Engineer: What surface of the target does the binder cover? The target is a cupin domain-containing protein from Pseudoalteromonas, possibly just one domain of it.

Target sequence: MNSVFDHSKKNILVLPQSLYTMTDVVPLLHTENTGIFYKSLRHDLVDVEFYTNTPCLVYIESGQETITTSENKTHELHAGSAVFLPQGLNVHSDYVRTTSSLKAYLTFFDEDVISEFLSTYKVNKSQPSKIVRATSLLKIQCDDLVKTYFDSIQKLHKRTCNTAPLLKVKLLELLYLLAIYDKAIYQTLVQSKHTTYPPKRNITRLLNNPNTLKLTIKI

Starting binder: SSFSPEEIAYRKSIRINLINSYLRKHFGIEKDKTPELKKMSLEELGEKASALIQLAAYIEMMRGGR

Predicted complex (target, then binder):
């Protein structure tokens, strides 16, 4: 079977597209190109490189996971926290099991959803936004609202409720929820919409694992 | 570790659609390959889709002004 572990041994995972090829990832509410995915890992999975072809929210339901940027900056995520990854990041994921399995939701926001959010969300002009680099990730601490949101997605999945209009509504809802927790989400989305970068890979990790570089070249 | 026949068919349909989309959008192959792809196992479809995704990403990175 095609697991995240099997695919991570071969090459960079291109998100969300690679998720459709993984049997241990469940597409809960999705189209052909994007969606809300649920992953569950029971065994260590370290040094997984992935590329965000679409802006992504990683929300940790249980367990913990470490995300390391191409600048070799490490971010630890625990249950109830999330990271927003702009389009165009190369990051490494590390999961080492301690007491519980890793369970996480990966949610992808296409241009249509982002454009609608940016056109409707009211920005507070009295608090000027900080300049946010387009390649910067945003760590967000969440609460029960986000947990309840994802519980509802699981229920929709069990009822086989999967349509593109429904996905769009749910993605907009999530963006508004994230804006409650962190005002930087708006500016992060603005900057990622207007910036295109070549992927920047983590040199430290590549030098320590030359197989990843060689496998990319062999394709 | 084991999926029902219905789950296998569903996951196969997703992978077949993804392969056809990539062949069309990234490699200029407009002919729908569904009849050939339906003969493949879930695992074989996953390997083929992953290879196409990686190749398309590599080509796009090279086009990005390098």
């Amino acid at each position: 079977m095609n697991s995240v572990f099997d695919h991570s041994k071969k090459n960079i995972l291109v998100l969300p597209q690679s998720l459709y090829t993984m049997t241990d990832v469940v597409p809960l509410l999705h189209t052909e190109n994007t969606g809300i995915f649920y992953k569950s890992l029971r065994h260590d999975l370290v040094d997984v490189e992935f590329y965000t072809n679409t802006p992504c929210l990683v929300y940790i339901e249980s367990g913990q996971e470490t995300i390391t940027t191409s600048e070799n900056k490490t971010h630890e995520l625990h249950a109830g926290s999330a990271v927003f990854l702009p389009q165009g990041l190369n990051v490494h994921s590390d999961y080492v099991r301690t007491t519980s399995s890793l369970k996480a939701y990966l949610t992808f926001f296409d241009e249509d959803v982002i454009s609608e959010f940016l056109s409707t969300y009211k920005v507070n002009k009295s608090q000027p936004s900080k300049i946010v680099r387009a390649t910067s990730l945003l760590k967000i601490q969440c609460d029960d609202l986000v947990k309840t949101y994802f519980d509802s997605i699981q229920k929709l999945h069990k009822r086989t409720c999967n349509t593109a209009p429904l996905l769009k509504v749910k993605l907009l809802e999530l963006l508004y929820l994230l804006a409650i927790y962190d005002k930087a989400i708006y500016q992060t989305l603005v900057q990622s919409k207007h910036t295109t970068y070549p992927p920047k890979r983590n040199i430290t990790r590549l030098l320590n694992n030359p197989n990843t570089l060689k496998l990319t070249i062999k394709i | 570790s084991s999926f029902s026949p219905e789950e296998i068919a569903y996951r196969k349909s997703i992978r077949i659609n993804l392969i056809n989309s990539y062949l069309r959008k990234h490699f200029g192959i407009e002919k729908d390959k569904t009849p050939e792809l339906k003969k493949m196992s879930l695992e074989e479809l996953g390997e083929k889709a992953s290879a196409l995704i990686q190749l398309a990403a590599y080509i796009e990175m090279m086009r990005g002004g390098r």

Analyst: Mostly the strands, loops and short helices near the target's N-terminus, plus a little of its C-terminal region. The binder's first helix lies along target Y20, T21, T23 and H30, while its third meets target N11, V14, Q17 and P199. All structures and binding outcomes here are computer predictions, not measurements.

Engineer: If we make L42Y in the binder, do we lose affinity?

Analyst: Yes, predicted affinity falls. L42, on the third helix, only grazes target N2 and T23, and the tyrosine variant has no reliable placement. The larger ring may not fit there.

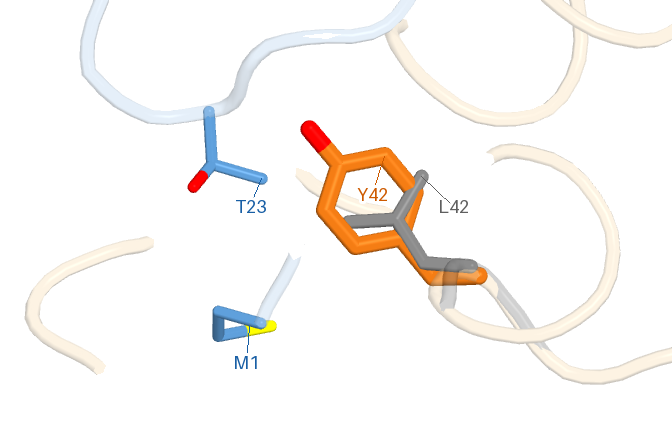
L42Y laid onto the earlier pose near target M1 and T23, with the old side chain gray, the new one orange and target residues blue. Only one of the repeated predictions is pictured each time, with dashes for its possible hydrogen bonds; the text follows the consensus of the predictions, so the two can differ.

Engineer: Where does the A57F variant land relative to the running best?

Analyst: Far above it in the predictions, so it becomes the running best. A57, on the third helix, hardly reaches target V14, whereas phenylalanine rests against both V14 and Y51. The ring probably fills a hydrophobic space that a methyl group leaves open.

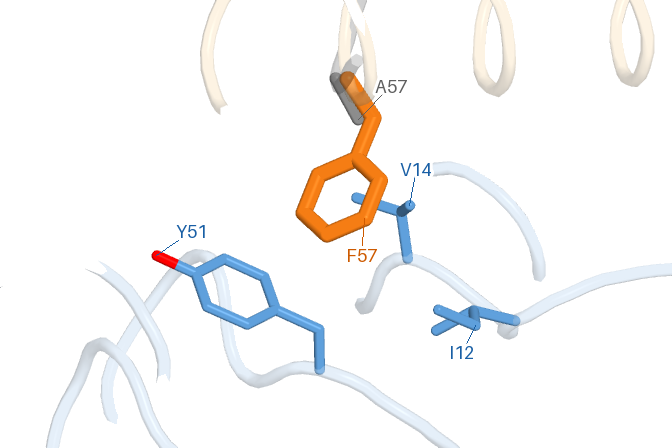
A57F with target I12, V14 and Y51.

Engineer: Does A49L weaken or strengthen binding to the target?

Analyst: It weakens predicted binding sharply. A49, on the same helix, sits at the edge of contact with target T21, and with leucine no dependable pose emerges. This spot seems to have room only for something small.

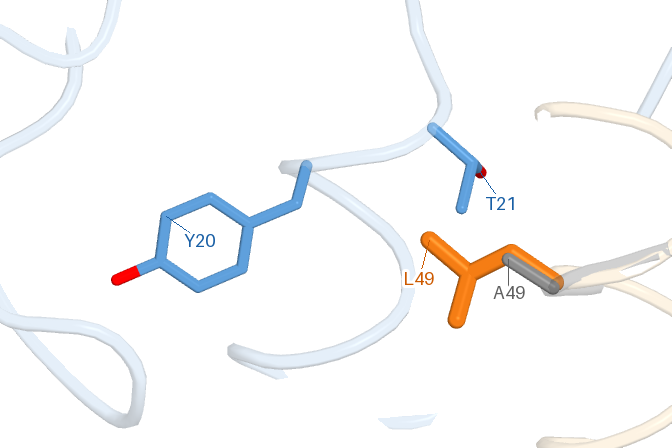
A49L laid onto the earlier pose beside target Y20 and T21.

Engineer: If we make R11L+Y22H+M62I, does affinity drop?

Analyst: Yes, it is predicted to drop. On the first helix, R11 lies against target T23 and hydrogen-bonds to the backbone of target V25, while leucine merely brushes target P27. Histidine at 22 keeps little of tyrosine's contact with target Q17. The pose moves, and the binder's I62 and Q54 gain packing against target I203 and I12, respectively. The first-helix losses may outweigh that, but the replacements can't be separated.

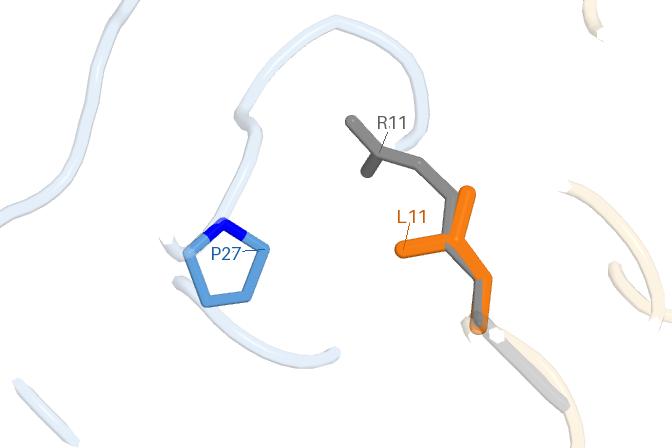
R11L near target P27, with the old binder laid onto the new pose.

Engineer: Where does R66Q land?

Analyst: Above the running best in predicted affinity, and it is carried forward. Neither side chain at the binder's tip holds a steady target contact, and binder E43 loses a hydrogen bond to the backbone of target M1. The contacts don't explain the gain.

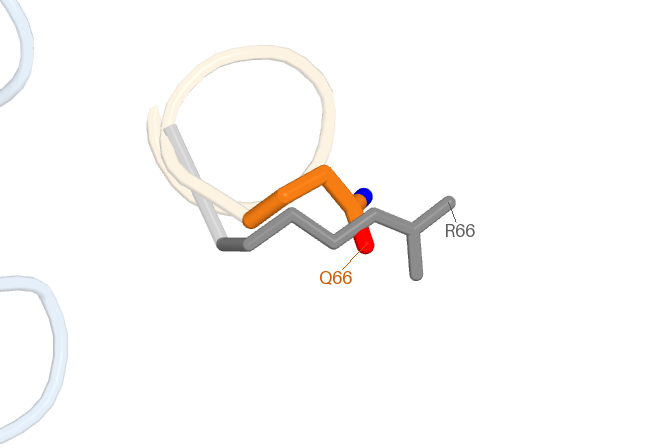
R66Q, with the old binder laid onto the new pose and no target residue close enough to draw.

Engineer: Does G64R strengthen binding or weaken it?

Analyst: Modelled binding is much weaker. G64, late in the third helix, has no lasting target contact. Arginine reaches target P198, but the binder shifts, so in this setting the new contact may come at the expense of the overall fit.

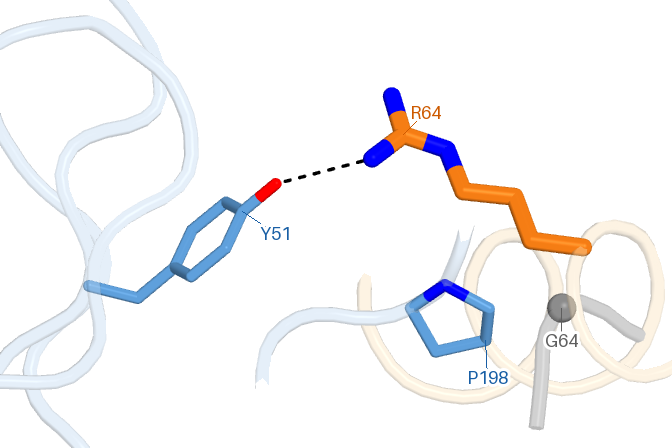
G64R with target Y51 and P198.

Engineer: If we make K12R, do we lose affinity?

Analyst: Yes, computed affinity falls. This first-helix position stays positively charged and engages the target with neither side chain, so the contacts offer no reason.

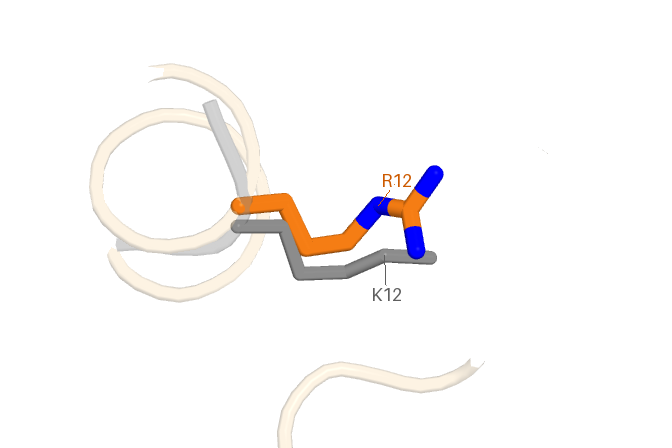
K12R, with no target residue near enough to draw.

Engineer: Where does Y58S stand against the running best?

Analyst: Below it, by prediction. Y58, on the third helix, leans on target L206. Serine loses that contact and the pose changes, suggesting that the ring helps brace the binder against a nonpolar surface.

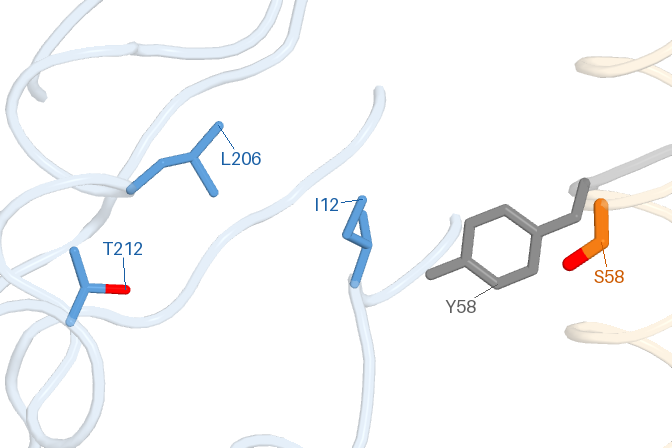
Y58S with target I12, L206 and T212.

Engineer: Does A51S weaken or strengthen binding?

Analyst: It is expected to weaken it. Neither residue makes a consistent target contact, so the interface gives no explanation. Serine favors helices less than alanine does, which could unsettle the third helix.

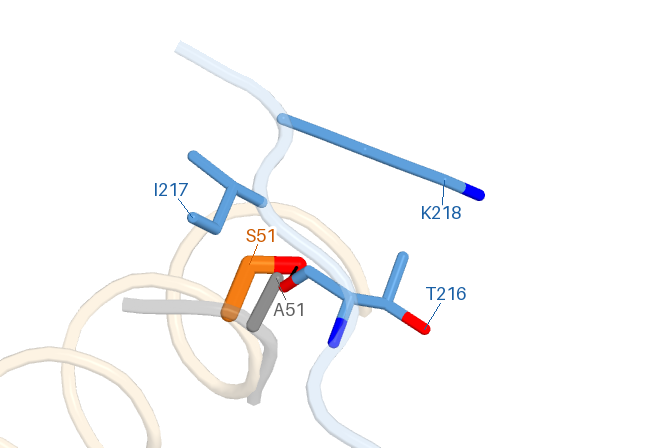
A51S with target T216, I217 and K218.

Engineer: Would Y10W+N17D cost us affinity?

Analyst: No, we gain predicted affinity, and both first-helix replacements join the running best. Y10 hydrogen-bonds to target H30, while tryptophan instead spreads over target V26, P27 and H157. N17 has no steady partner, and aspartate only skims target E32. Elsewhere, binder K25 gains a salt bridge to target E32, R11 gains packing against target T23, and E43 recovers its bond to the backbone of target M1. The broad indole is a plausible contributor, but neither replacement is tested alone.

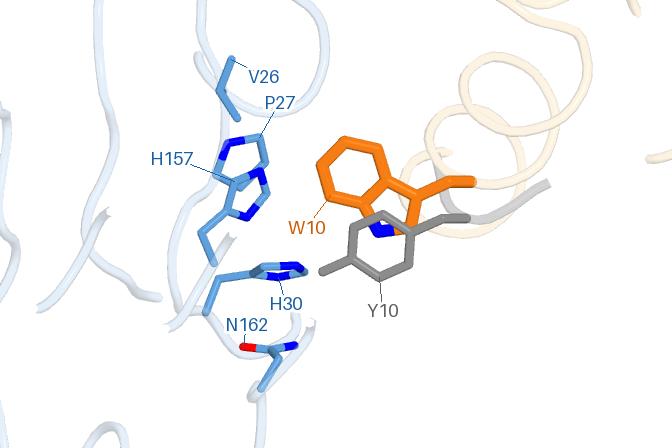
Y10W with target V26, P27, H30, H157 and N162.

Engineer: Where does the M62E variant land?

Analyst: Far below the running best in the predictions. M62, late in the third helix, has no stable target contact, yet with glutamate the binder finds no convincing placement. No lost side-chain contact accounts for it, though the added charge may be awkward in this particular sequence.

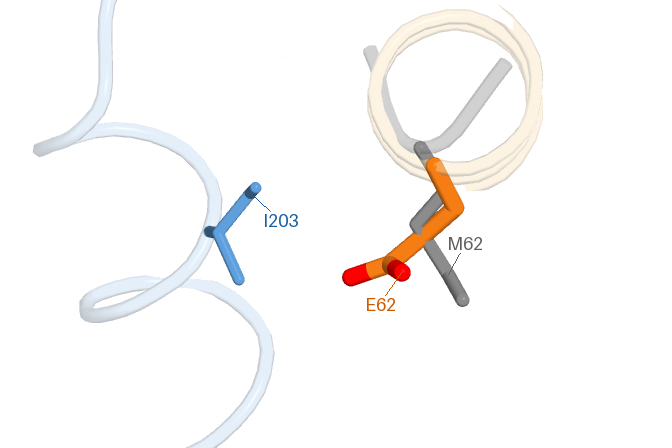
M62E laid onto the earlier pose near target I203.

Engineer: Does D17N+F57E weaken binding or strengthen it?

Analyst: It weakens modelled binding. Restoring asparagine at 17 removes a faint contact with target E32. F57 nestles against target V14, Y51 and P199, whereas glutamate keeps only V14 and adds a salt bridge to target R201. The binder's F27 and Q54 also pick up target I219 and L206, respectively. These gains probably don't repay the lost aromatic packing, although D17N may contribute.

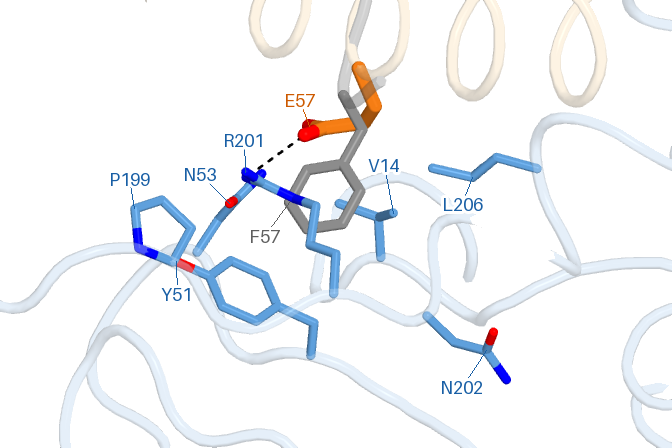
F57E with target V14, Y51, N53, P199, R201, N202 and L206.

Engineer: If we make E47D+Q54N+F57D, does affinity suffer?

Analyst: Yes, the predictions have it falling. All three sit on the third helix. Position 47 trades a glancing contact with target L215 for a hydrogen bond to target N2. Asparagine at 54 still meets target N11 but loses glutamine's bond to the backbone of target I12, perhaps because it is shorter. Aspartate at 57 touches target V14 and forms a salt bridge with target R201, giving up target Y51 and P199. Again a charge pair accompanies a loss, though no single replacement can be blamed.

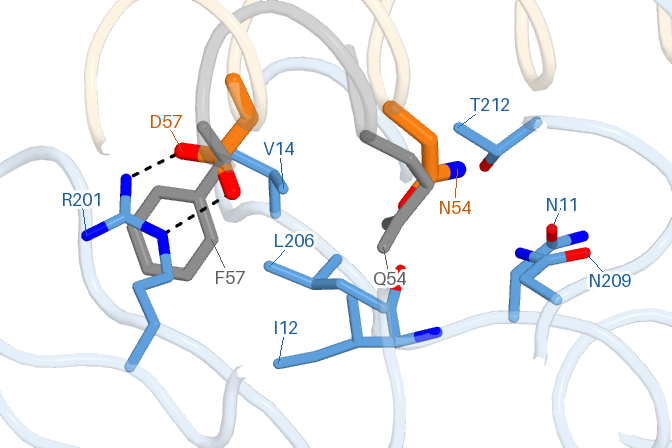
F57D and Q54N with target N11, I12, V14, R201, L206, N209 and T212.

Engineer: Where does K48Y fall relative to the running best?

Analyst: About on par in predicted affinity, so the running best keeps its lysine. K48, on the third helix, lightly brushes target L215 and I219, and tyrosine holds no steady contact. Binder L52 also loses target I219, and Y58 loses target I203. Those contacts seem to matter little in this candidate.

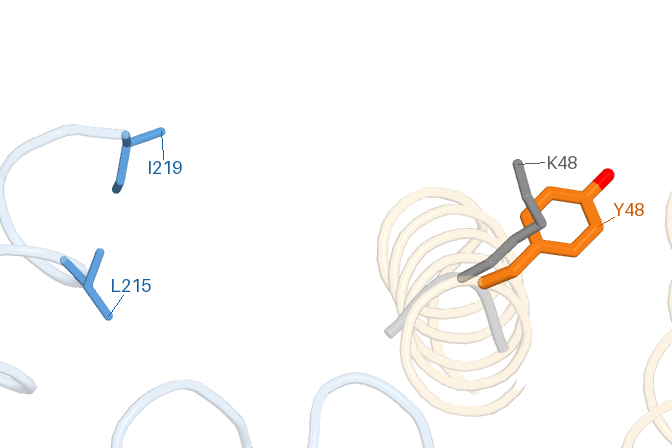
K48Y with target L215 and I219.

Engineer: Does S50D+F57A strengthen or weaken binding?

Analyst: It greatly weakens predicted binding, leaving no trustworthy pose. S50, on the third helix, just reaches target H7, N11 and T21, where a carboxylate might be hard to accommodate. Alanine at 57 removes the ring that meets target V14, Y51 and P199. That fits the earlier gain from A57F, but the share due to S50D is unknown.

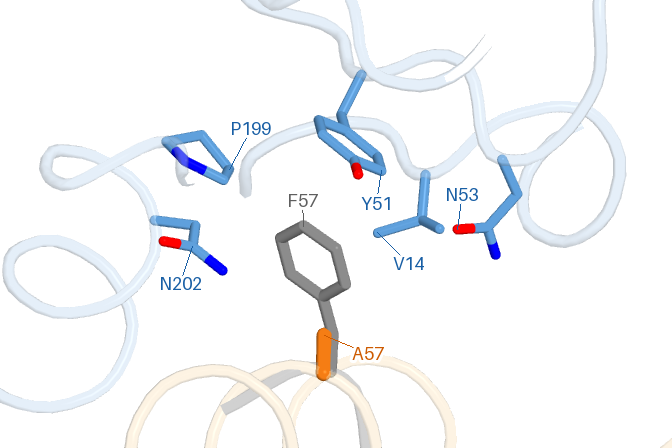
F57A laid onto the earlier pose with target V14, Y51, N53, P199 and N202.

Engineer: If we make K12R+M62E+G64R, do we lose affinity?

Analyst: No, predicted affinity rises, and this candidate becomes the running best. None of the three old residues has a steady target contact, and R12 still has none. E62 grazes target I203 and L207, and R64 grazes target Y51. The binder's L23, F27 and I29 all gain packing against target I217, while L52 loses target I219.

Each replacement lowers predicted affinity alone, though K12R and G64R do so on an earlier running best. The new hydrophobic contacts may explain the gain, and the two added arginines may offset the glutamate's charge, but neither idea is established.

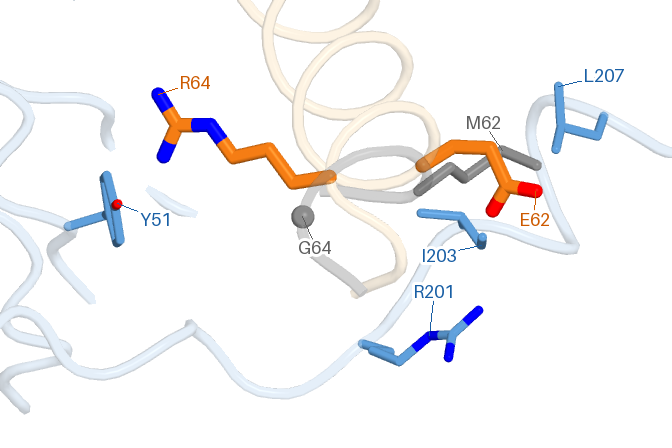
G64R and M62E with target Y51, R201, I203 and L207.

Engineer: Which design is best overall?

Analyst: That one, carrying Y10W+K12R+N17D+A57F+M62E+G64R+R66Q. It is predicted to bind far better than the start, with a confidently modelled interface.

Final binder: SSFSPEEIAWRRSIRIDLINSYLRKHFGIEKDKTPELKKMSLEELGEKASALIQLAFYIEMERRGQ

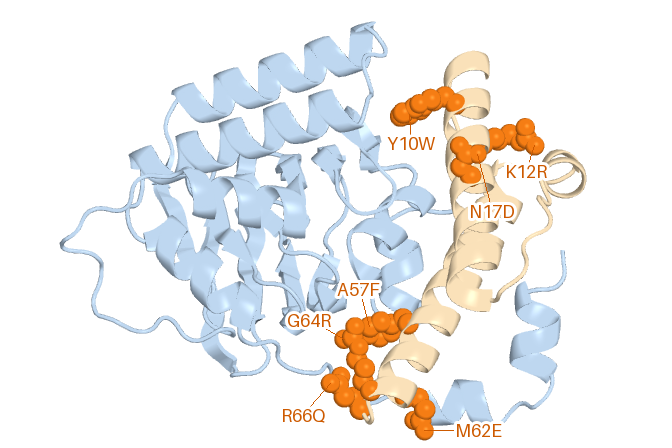
The whole final complex, with the target pale blue, the binder pale orange and side chains that differ from the start as orange spheres.

Engineer: So what does this target want from a binder?

Analyst: Most clearly, the predictions favor an aromatic ring at binder position 57, against target I12, V14, Y51 and P199. They also favor tyrosine over serine at 58, which in the final design meets target I203.

Other preferences rest on combined replacements or the final contacts. Tryptophan at 10 covers target V26, P27 and H157. The long polar side chains of binder R11, R15 and Q54 hydrogen-bond to the target's backbone, and binder K25 pairs with target E32. The binder's hydrophobic I14 and L18 rest on target Y20, while its L23, F27, I29, L52 and L55 gather around the target's tail, from L213 to I219.

The predictions argue against tyrosine at 42, leucine at 49 and serine at 51, and give no support for trading the ring at 57 for a salt bridge. At 12, 62 and 64, they favor arginine, glutamate and arginine as a set, and none of them as a lone replacement.